A protein surface that mixes exposed aromatic rings with acidic and basic side chains poses an awkward problem: a binder must cover the nonpolar groups without stripping water from charges that it leaves unpaired. The largely helical site considered here, on a DUF3310 domain-containing protein from Caudoviricetes, was such a surface. All structures and binding outcomes below came from computation, and none was measured.

Target sequence: MTDHDAVNHPRHYTSHPSGVECLQITRLLSFDAGNAVKYVWRTDLKNGLEDLDKARFYLADHLREIGQYATMPTRAIVLLDLVARAEVELHGRGHYRPRFFRAMVLGDTAAAHLIVNTHLEEIQP

Starting minibinder, 65 residues: EVRRVRADPPPPFNLFFDPDDPIDRLYAKRLELYYVIDDDGERVYIYARSAEQAERFYRYWKRAQ

Folding the sequences together gives this model.
């Protein structure tokens, strides 16, 4: 039996190869930036397009309401960098996922939005 | 069209809110609860930072239907 509630630590948020859990990052971020991270994070073979579209929505909302950059606390930067490095190992440097997480390390919401939107447009002609 | 909900417990239905998702539960503490009256006259409840954001969430949800 787990110590603290598998409902609060679901596998799709806690099993990333980096060892980082999604909540460790999202708790440090604003609502829009955090949800963008959440939806790219949980992209899988099922509902992946729907999740990426939601991530795009939150990134666009951030750009409209806040601006080109998101505030990134040092701890979020460190954790996102670990995630991005693991993503490069999994998918290669050119894949949209590691590129997205690297953009978020810099707090570059405009770059993150472009990366996600370009990928969605490539797979939804 | 969009109205802020006062400090009653959230209704069972909340657009873009999954009570089983710990990230959604965390963010709900930082947001306000709004409702939008849909085309059928029913209330659609939405956690958002502002009424404008709630309206954008509602429009996104309608297109995804």
């Amino acid at each position: 039996m787990t110590d603290h509630d598998a409902v609060n630590h679901p596998r799709h948020y806690t099993s990333h190869p980096s060892g980082v859990e999604c909540l460790q990052i999202t708790r440090l971020l604003s609502f829009d930036a955090g949800n963008a991270v959440k939806y790219v994070w949980r992209t899988d073979l099922k509902n992946g397009l729907e999740d990426l579209d939601k991530a795009r929505f939150y990134l666009a909302d951030h750009l409209r309401e806040i601006g080109q950059y998101a505030t990134m606390p040092t701890r979020a930067i460190v954790l996102l960098d670990l995630v991005a490095r693991a993503e490069v190992e999994l998918h290669g440097r050119g894949h949209y996922r590691p590129r997205f997480f690297r953009a978020m390390v810099l707090g570059d919401t405009a770059a993150a939005h472009l990366i996600v939107n370009t990928h969605l447009e490539e797979i939804q002609p | 069209e969009v109205r802020r909900v006062r400090a009653d417990p959230p209704p069972p239905f909340n657009l873009f809110f999954d009570p089983d998702d710990p990230i959604d539960r965390l963010y709900a503490k930082r947001l306000e609860l709004y409702y939008v009256i849909d085309d059928d006259g029913e209330r659609v409840y939405i956690y958002a930072r502002s009424a404008e954001q709630a309206e954008r969430f509602y429009r996104y949800w309608k297109r995804a239907q």

Each mutant was made from the current lead and compared with it, and changes were carried forward only where stated. The starting design, which served as the first lead, could not be placed reliably on the target.

Y60->E, in helix 2 of the binder, was predicted to bind worse. The change exchanged an aromatic ring for a carboxylate, but neither design had a dependable binding geometry, so no particular contact could account for the decline.

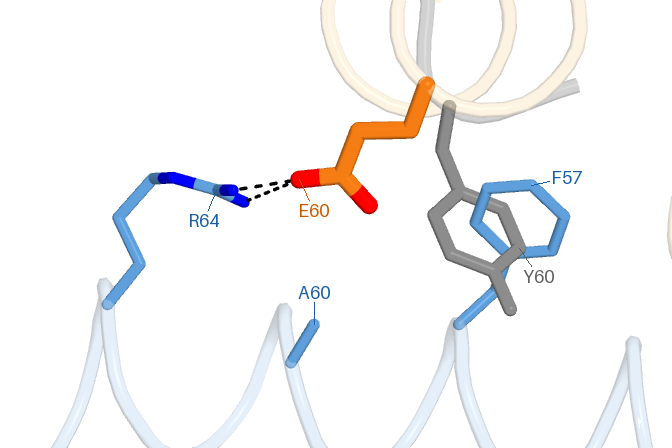
Y60->E with target F57, A60 and R64, the old binder laid onto the new pose; close-ups show the old side chain in gray, the new one in orange and target residues in blue. In every panel, a dashed line is a polar contact in that particular model; the discussion ignores those that don't recur across predictions.

The double mutant D21->M/D24->Y scored below the current lead. Two acids, one in the loop before helix 1 and one within that helix, gave way to larger, uncharged side chains. The placement remained uncertain, and the two effects could not be separated.

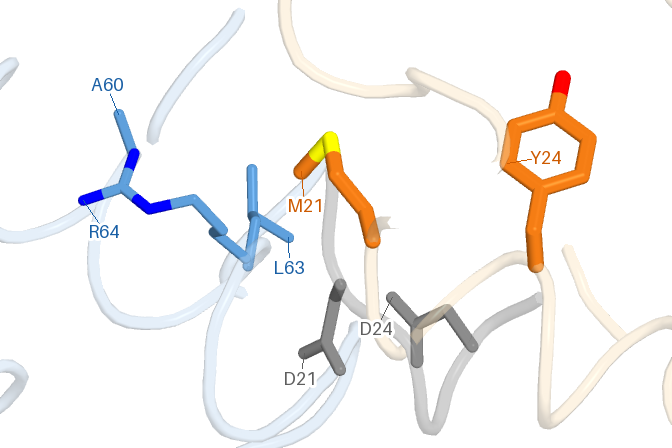
D21->M/D24->Y with target A60, L63 and R64, the old binder superimposed on the new pose.

For I23->F/Y60->W, the predicted effect was negative. Both changes added aromatic bulk, one on each binder helix. Larger rings offer more surface to bury, but here they did not bring the binder into a well-defined position.

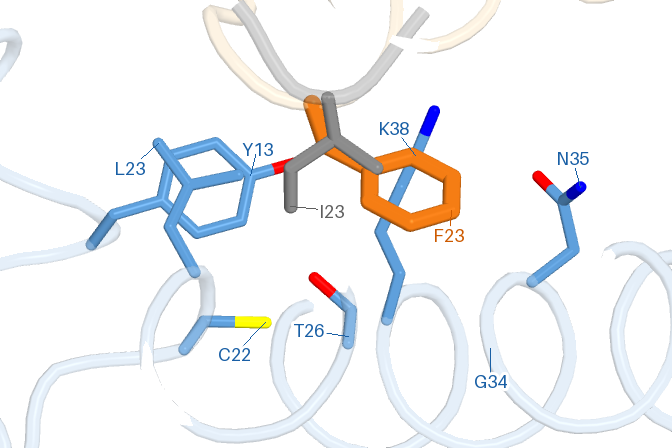
I23->F with target Y13, C22, L23, T26, G34, N35 and K38.

With I23->M, predicted affinity decreased. Methionine kept this helix 1 position hydrophobic while replacing a branched side chain with a longer, more flexible one. The modelled complex was too uncertain to show why that was unfavorable.

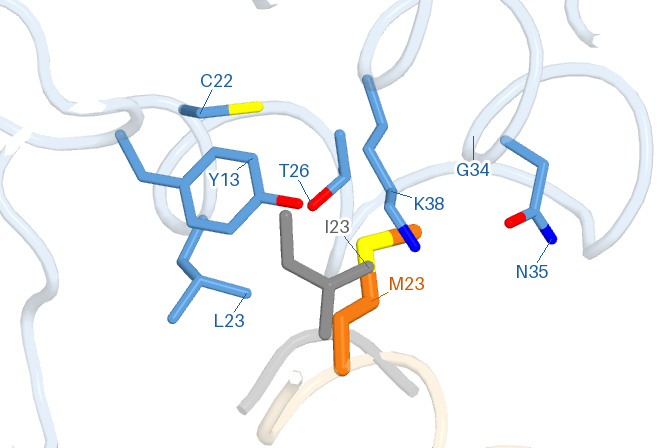
I23->M among target Y13, C22, L23, T26, G34, N35 and K38.

L26->K was predicted to bind worse than the current lead. It put a positive charge in place of a nonpolar side chain on helix 1, with no trustworthy contacts available for either residue.

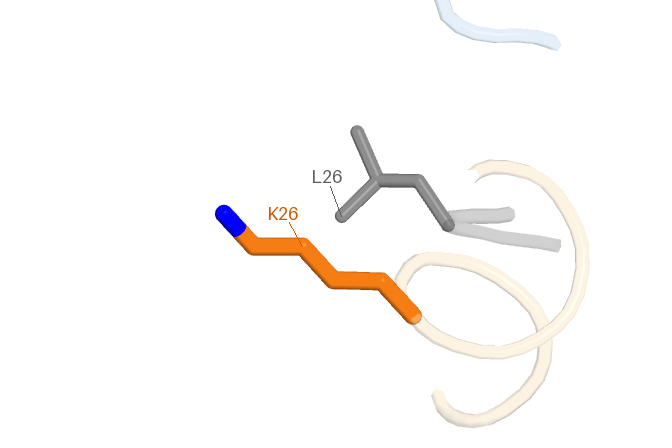
L26->K, the old binder laid onto the new pose, with no target residue close enough to draw.

The loop mutant F16->W scored below the current lead. Tryptophan enlarged the ring system and added a hydrogen-bond donor, yet the binder still lacked a reliable orientation, leaving the result unexplained.

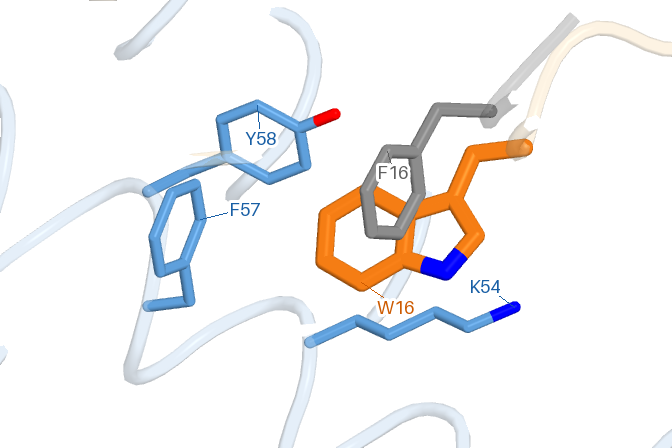
F16->W with target K54, F57 and Y58.

D21->M/R49->D had a negative predicted effect. One loop position lost its acid and another switched from positive to negative, again without a credible docking geometry. Both mutants containing M21 had fared poorly, although neither tested it alone.

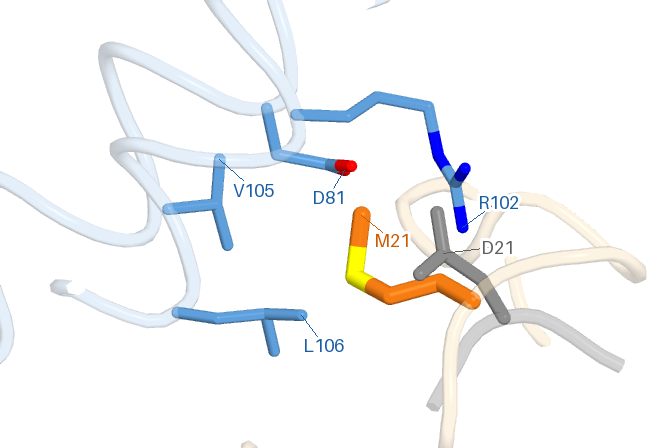
D21->M with target D81, R102, V105 and L106, the old binder overlaid on the new pose.

With R49->E, predicted affinity increased, and the mutant became the current lead. The binder now adopted a well-defined position, with loop residue E49 resting against target F31. Its carboxylate also lay near target D32, a like charge, so simple charge pairing did not explain the gain. Glutamate may instead have favored this arrangement of the binder as a whole. The shorter aspartate had been tried only alongside D21->M, which prevented a direct comparison of the two acids.

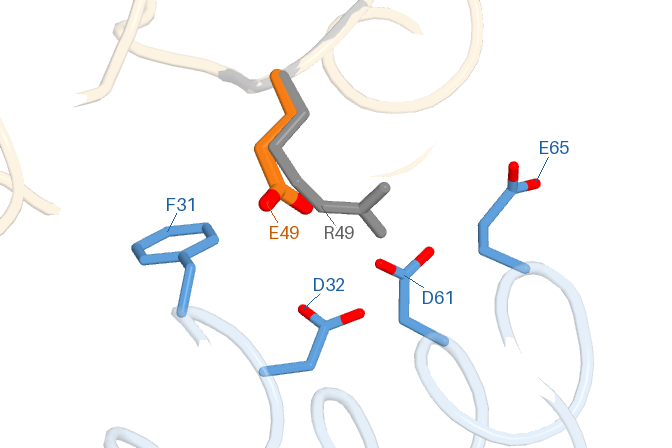
R49->E with target F31, D32, D61 and E65.

R56->K, in helix 2, was predicted to bind far worse. The arginine had formed salt bridges with target D61 and E65 and lain against target E65 and R64, despite sharing the latter's charge. With lysine, the binder could no longer be placed reliably. Positive charge alone was evidently insufficient, perhaps because the broad guanidinium group can span two carboxylates more readily than a single ammonium group.

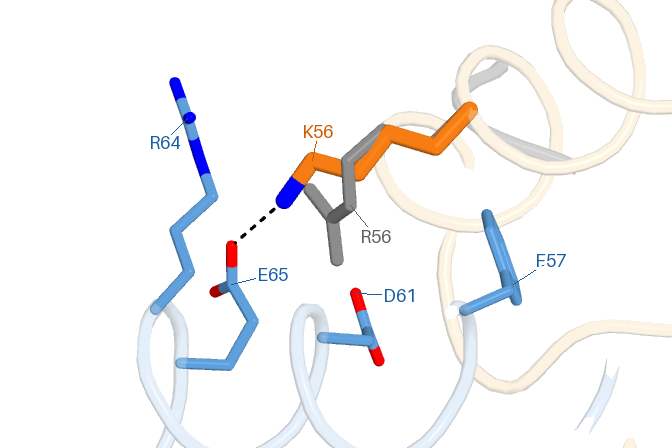
R56->K with target F57, D61, R64 and E65.

I23->T scored above the current lead and was carried forward. Isoleucine had touched target Y13, C22, L23, T26 and K38; threonine kept only T26 and K38 but made a hydrogen bond to T26. Elsewhere, binder D21 lost a salt bridge to target R42, binder P22 left target P10, and binder R25 lost a hydrogen bond to target N8. A small side chain with a well-placed hydroxyl apparently suited this position better than broad nonpolar coverage, consistent with the earlier methionine and phenylalanine mutants.

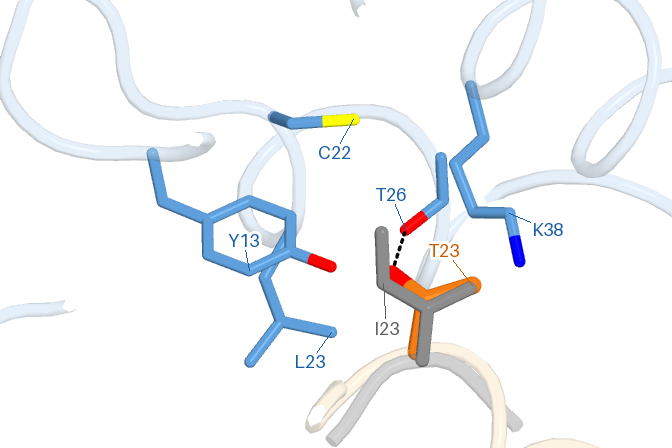
I23->T with target Y13, C22, L23, T26 and K38.

The helix 2 mutant F57->M/Y60->F was predicted to bind far better, and both changes were kept. Binder M57 met the same aromatic cluster as its predecessor, formed by target F31, F57 and Y58. Binder F60 gave up the tyrosine's hydrogen bond to target D53, but lay against target D53 and K54 as well as target F57. Binder Q53 also gained a hydrogen bond to target D32. A flexible methionine and a ring without its hydroxyl may have let the helix settle more snugly, though neither change could be credited alone.

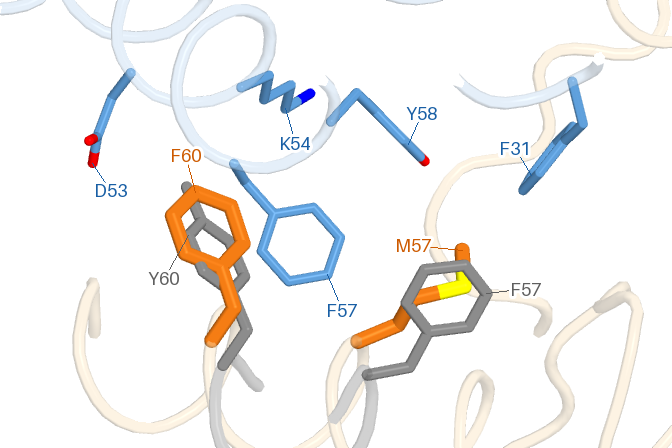
F57->M/Y60->F with target F31, D53, K54, F57 and Y58.

K62->R left predicted affinity essentially unchanged and was not retained. Neither side chain made lasting contact with the target from this helix 2 position, which fitted a neutral exchange of one base for another.

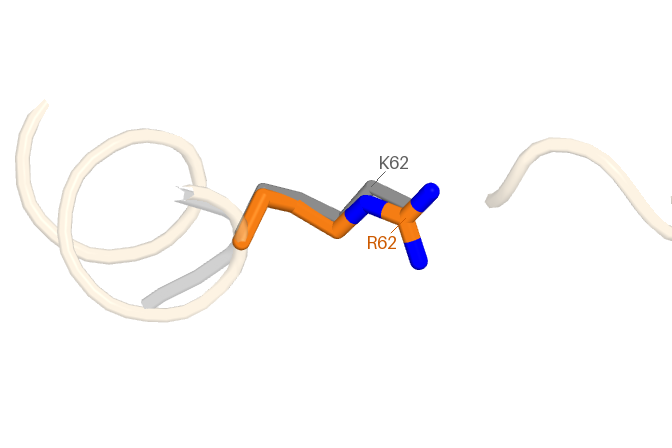
K62->R, with no target residue near enough to be drawn.

For F16->S/Q53->A, the predicted effect was strongly negative. Binder F16 had only grazed target Y58, whereas Q53, on helix 2, had contacted target F31 and hydrogen-bonded to target D32 and D61. After both were shortened, the binding geometry became uncertain. Loss of the glutamine amide seemed the likelier cause, but the paired changes left this unproven.

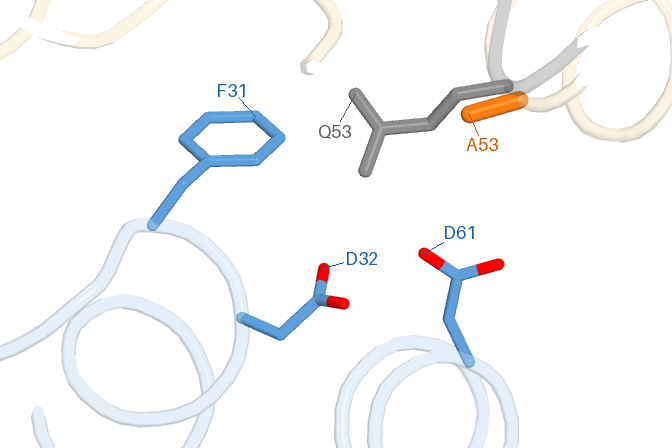
Q53->A with target F31, D32 and D61, the mutant laid onto the earlier design's pose.

Q53->K/M57->Y scored far below the current lead. Binder K53 formed salt bridges with target D32, D61 and E65, replacing the glutamine's hydrogen bonds and its contact with target F31, while binder Y57 still met the aromatic cluster. Binder F16 reached target K54, and binder D18 and D21 reached target Y13, but E49 moved away from target F31 and D32, and R56 lost its close packing with target E65. The new salt bridges may not have repaid the cost of burying a charge, or the bulkier tyrosine may have shifted the helix.

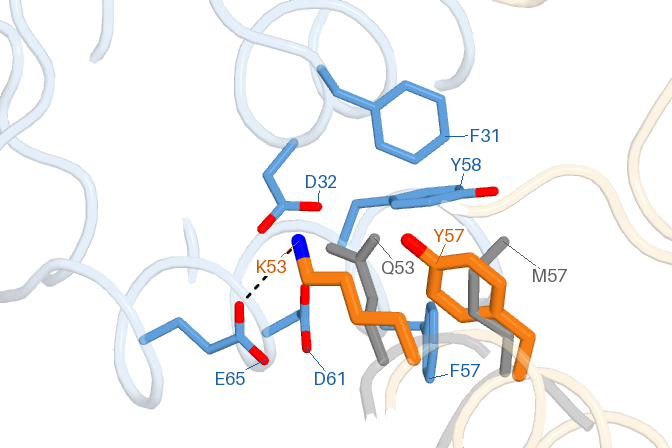
Q53->K/M57->Y with target F31, D32, F57, Y58, D61 and E65.

With L26->D/M57->F, predicted affinity decreased sharply. Binder L26 had rested against target R27, and M57 against the aromatic cluster, but the mutant had no dependable placement. An acid introduced near that arginine thus gave no evident benefit. The loss of leucine's nonpolar surface, the return of a rigid ring at binder position 57, or both could have been responsible.

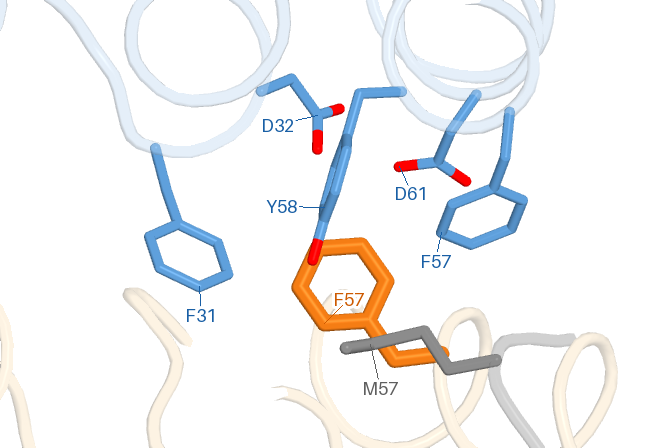
M57->F with target F31, D32, F57, Y58 and D61.

E49->I was predicted to bind much worse. Isoleucine preserved the contact with target F31 and removed the like charge beside target D32, while binder D21 and P22 gained contact with target Y13. These seemingly favorable differences did not explain the result.

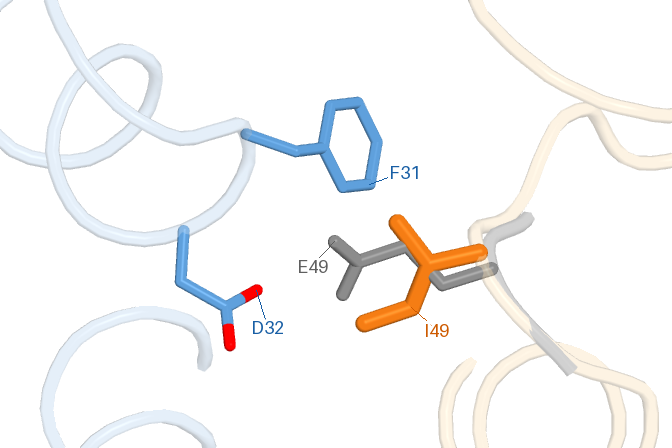
E49->I beside target F31 and D32.

The reversion E49->R had a large negative predicted effect. Where glutamate had lain against target F31, arginine left the whole complex poorly defined, even with the other retained changes present. Although a positive residue might have seemed a natural partner for target D32, the comparison again favored glutamate.

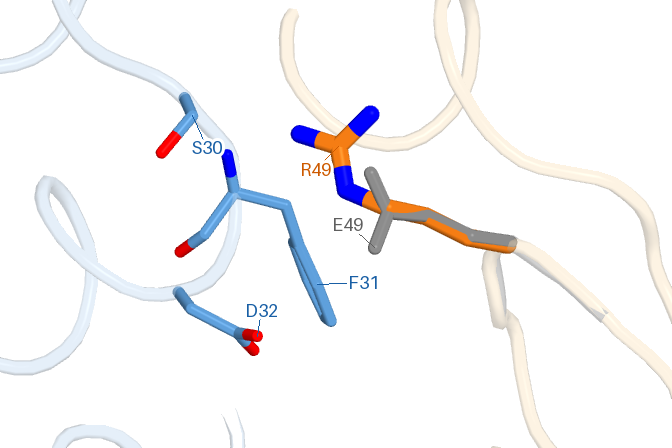
E49->R with target S30, F31 and D32, the mutant superimposed on the earlier design's pose.

L15->P scored above the current lead and replaced it. Neither residue at this loop position touched the target persistently, but binder D21 gained contact with target Y13. Proline restricts the backbone and may have steadied the loop in a useful shape. The Y13 contact alone was a weak explanation, since it had also appeared in mutants that scored poorly.

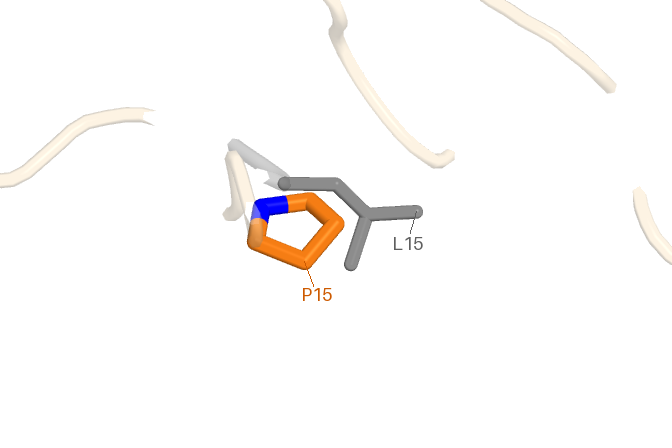
L15->P, with no target residue within drawing distance.

L26->F scored about level with the current lead and was not adopted. The ring kept leucine's contact with target R27 and added target L23, and binder D21 gained packing against target K38. However, binder Y27 lost contact with target N35, and binder R30 lost its hydrogen bonds to the backbone of target R27 and L29. The gains and losses plausibly cancelled.

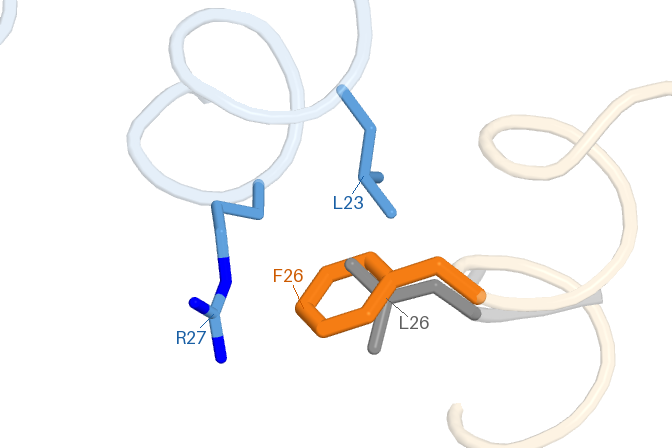
L26->F with target L23 and R27.

The best design overall carried L15->P/I23->T/R49->E/F57->M/Y60->F. It was predicted to bind far better than the starting design, through a confidently modelled interface.

Final sequence: EVRRVRADPPPPFNPFFDPDDPTDRLYAKRLELYYVIDDDGERVYIYAESAEQAERMYRFWKRAQ

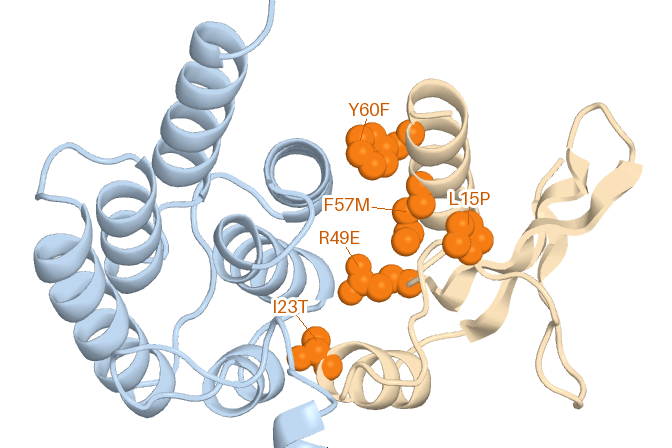
The whole final complex, with the target in pale blue, the binder in pale orange and side chains that differ from the start as orange spheres.

Taken together, the predictions favored a binder that surrounded target F31 and supplied specific partners for the polar groups nearby. On binder helix 2, this meant flexible, nonpolar M57 against target F31, F57 and Y58, combined with the plain ring of F60 against target D53, K54 and F57. The neutral amide of binder Q53 linked target D32 and D61, and the guanidinium of binder R56 bridged target D61 and E65. In the binder's loops, glutamate was favored at position 49 despite the neighboring target acid, and proline at position 15 seemed to help indirectly.

On binder helix 1, the predictions favored a small hydroxyl side chain at position 23, directed at target T26, and a nonpolar one at position 26, against target R27. Binder D21 and D24 paired with target K38. Binder Y27 and R30 hydrogen-bonded to the target backbone, Y27 and L31 helped cover target F31, and P22 met target L23, although these four positions were never varied. The predictions argued against lysine at binder positions 26 and 56, methionine at 23, tryptophan at 16, glutamate at 60, and arginine or isoleucine at 49. Less conclusively, because the changes came in pairs, they also disfavored replacing Q53, removing the acids at 21 and 24, or placing an aromatic ring at 57.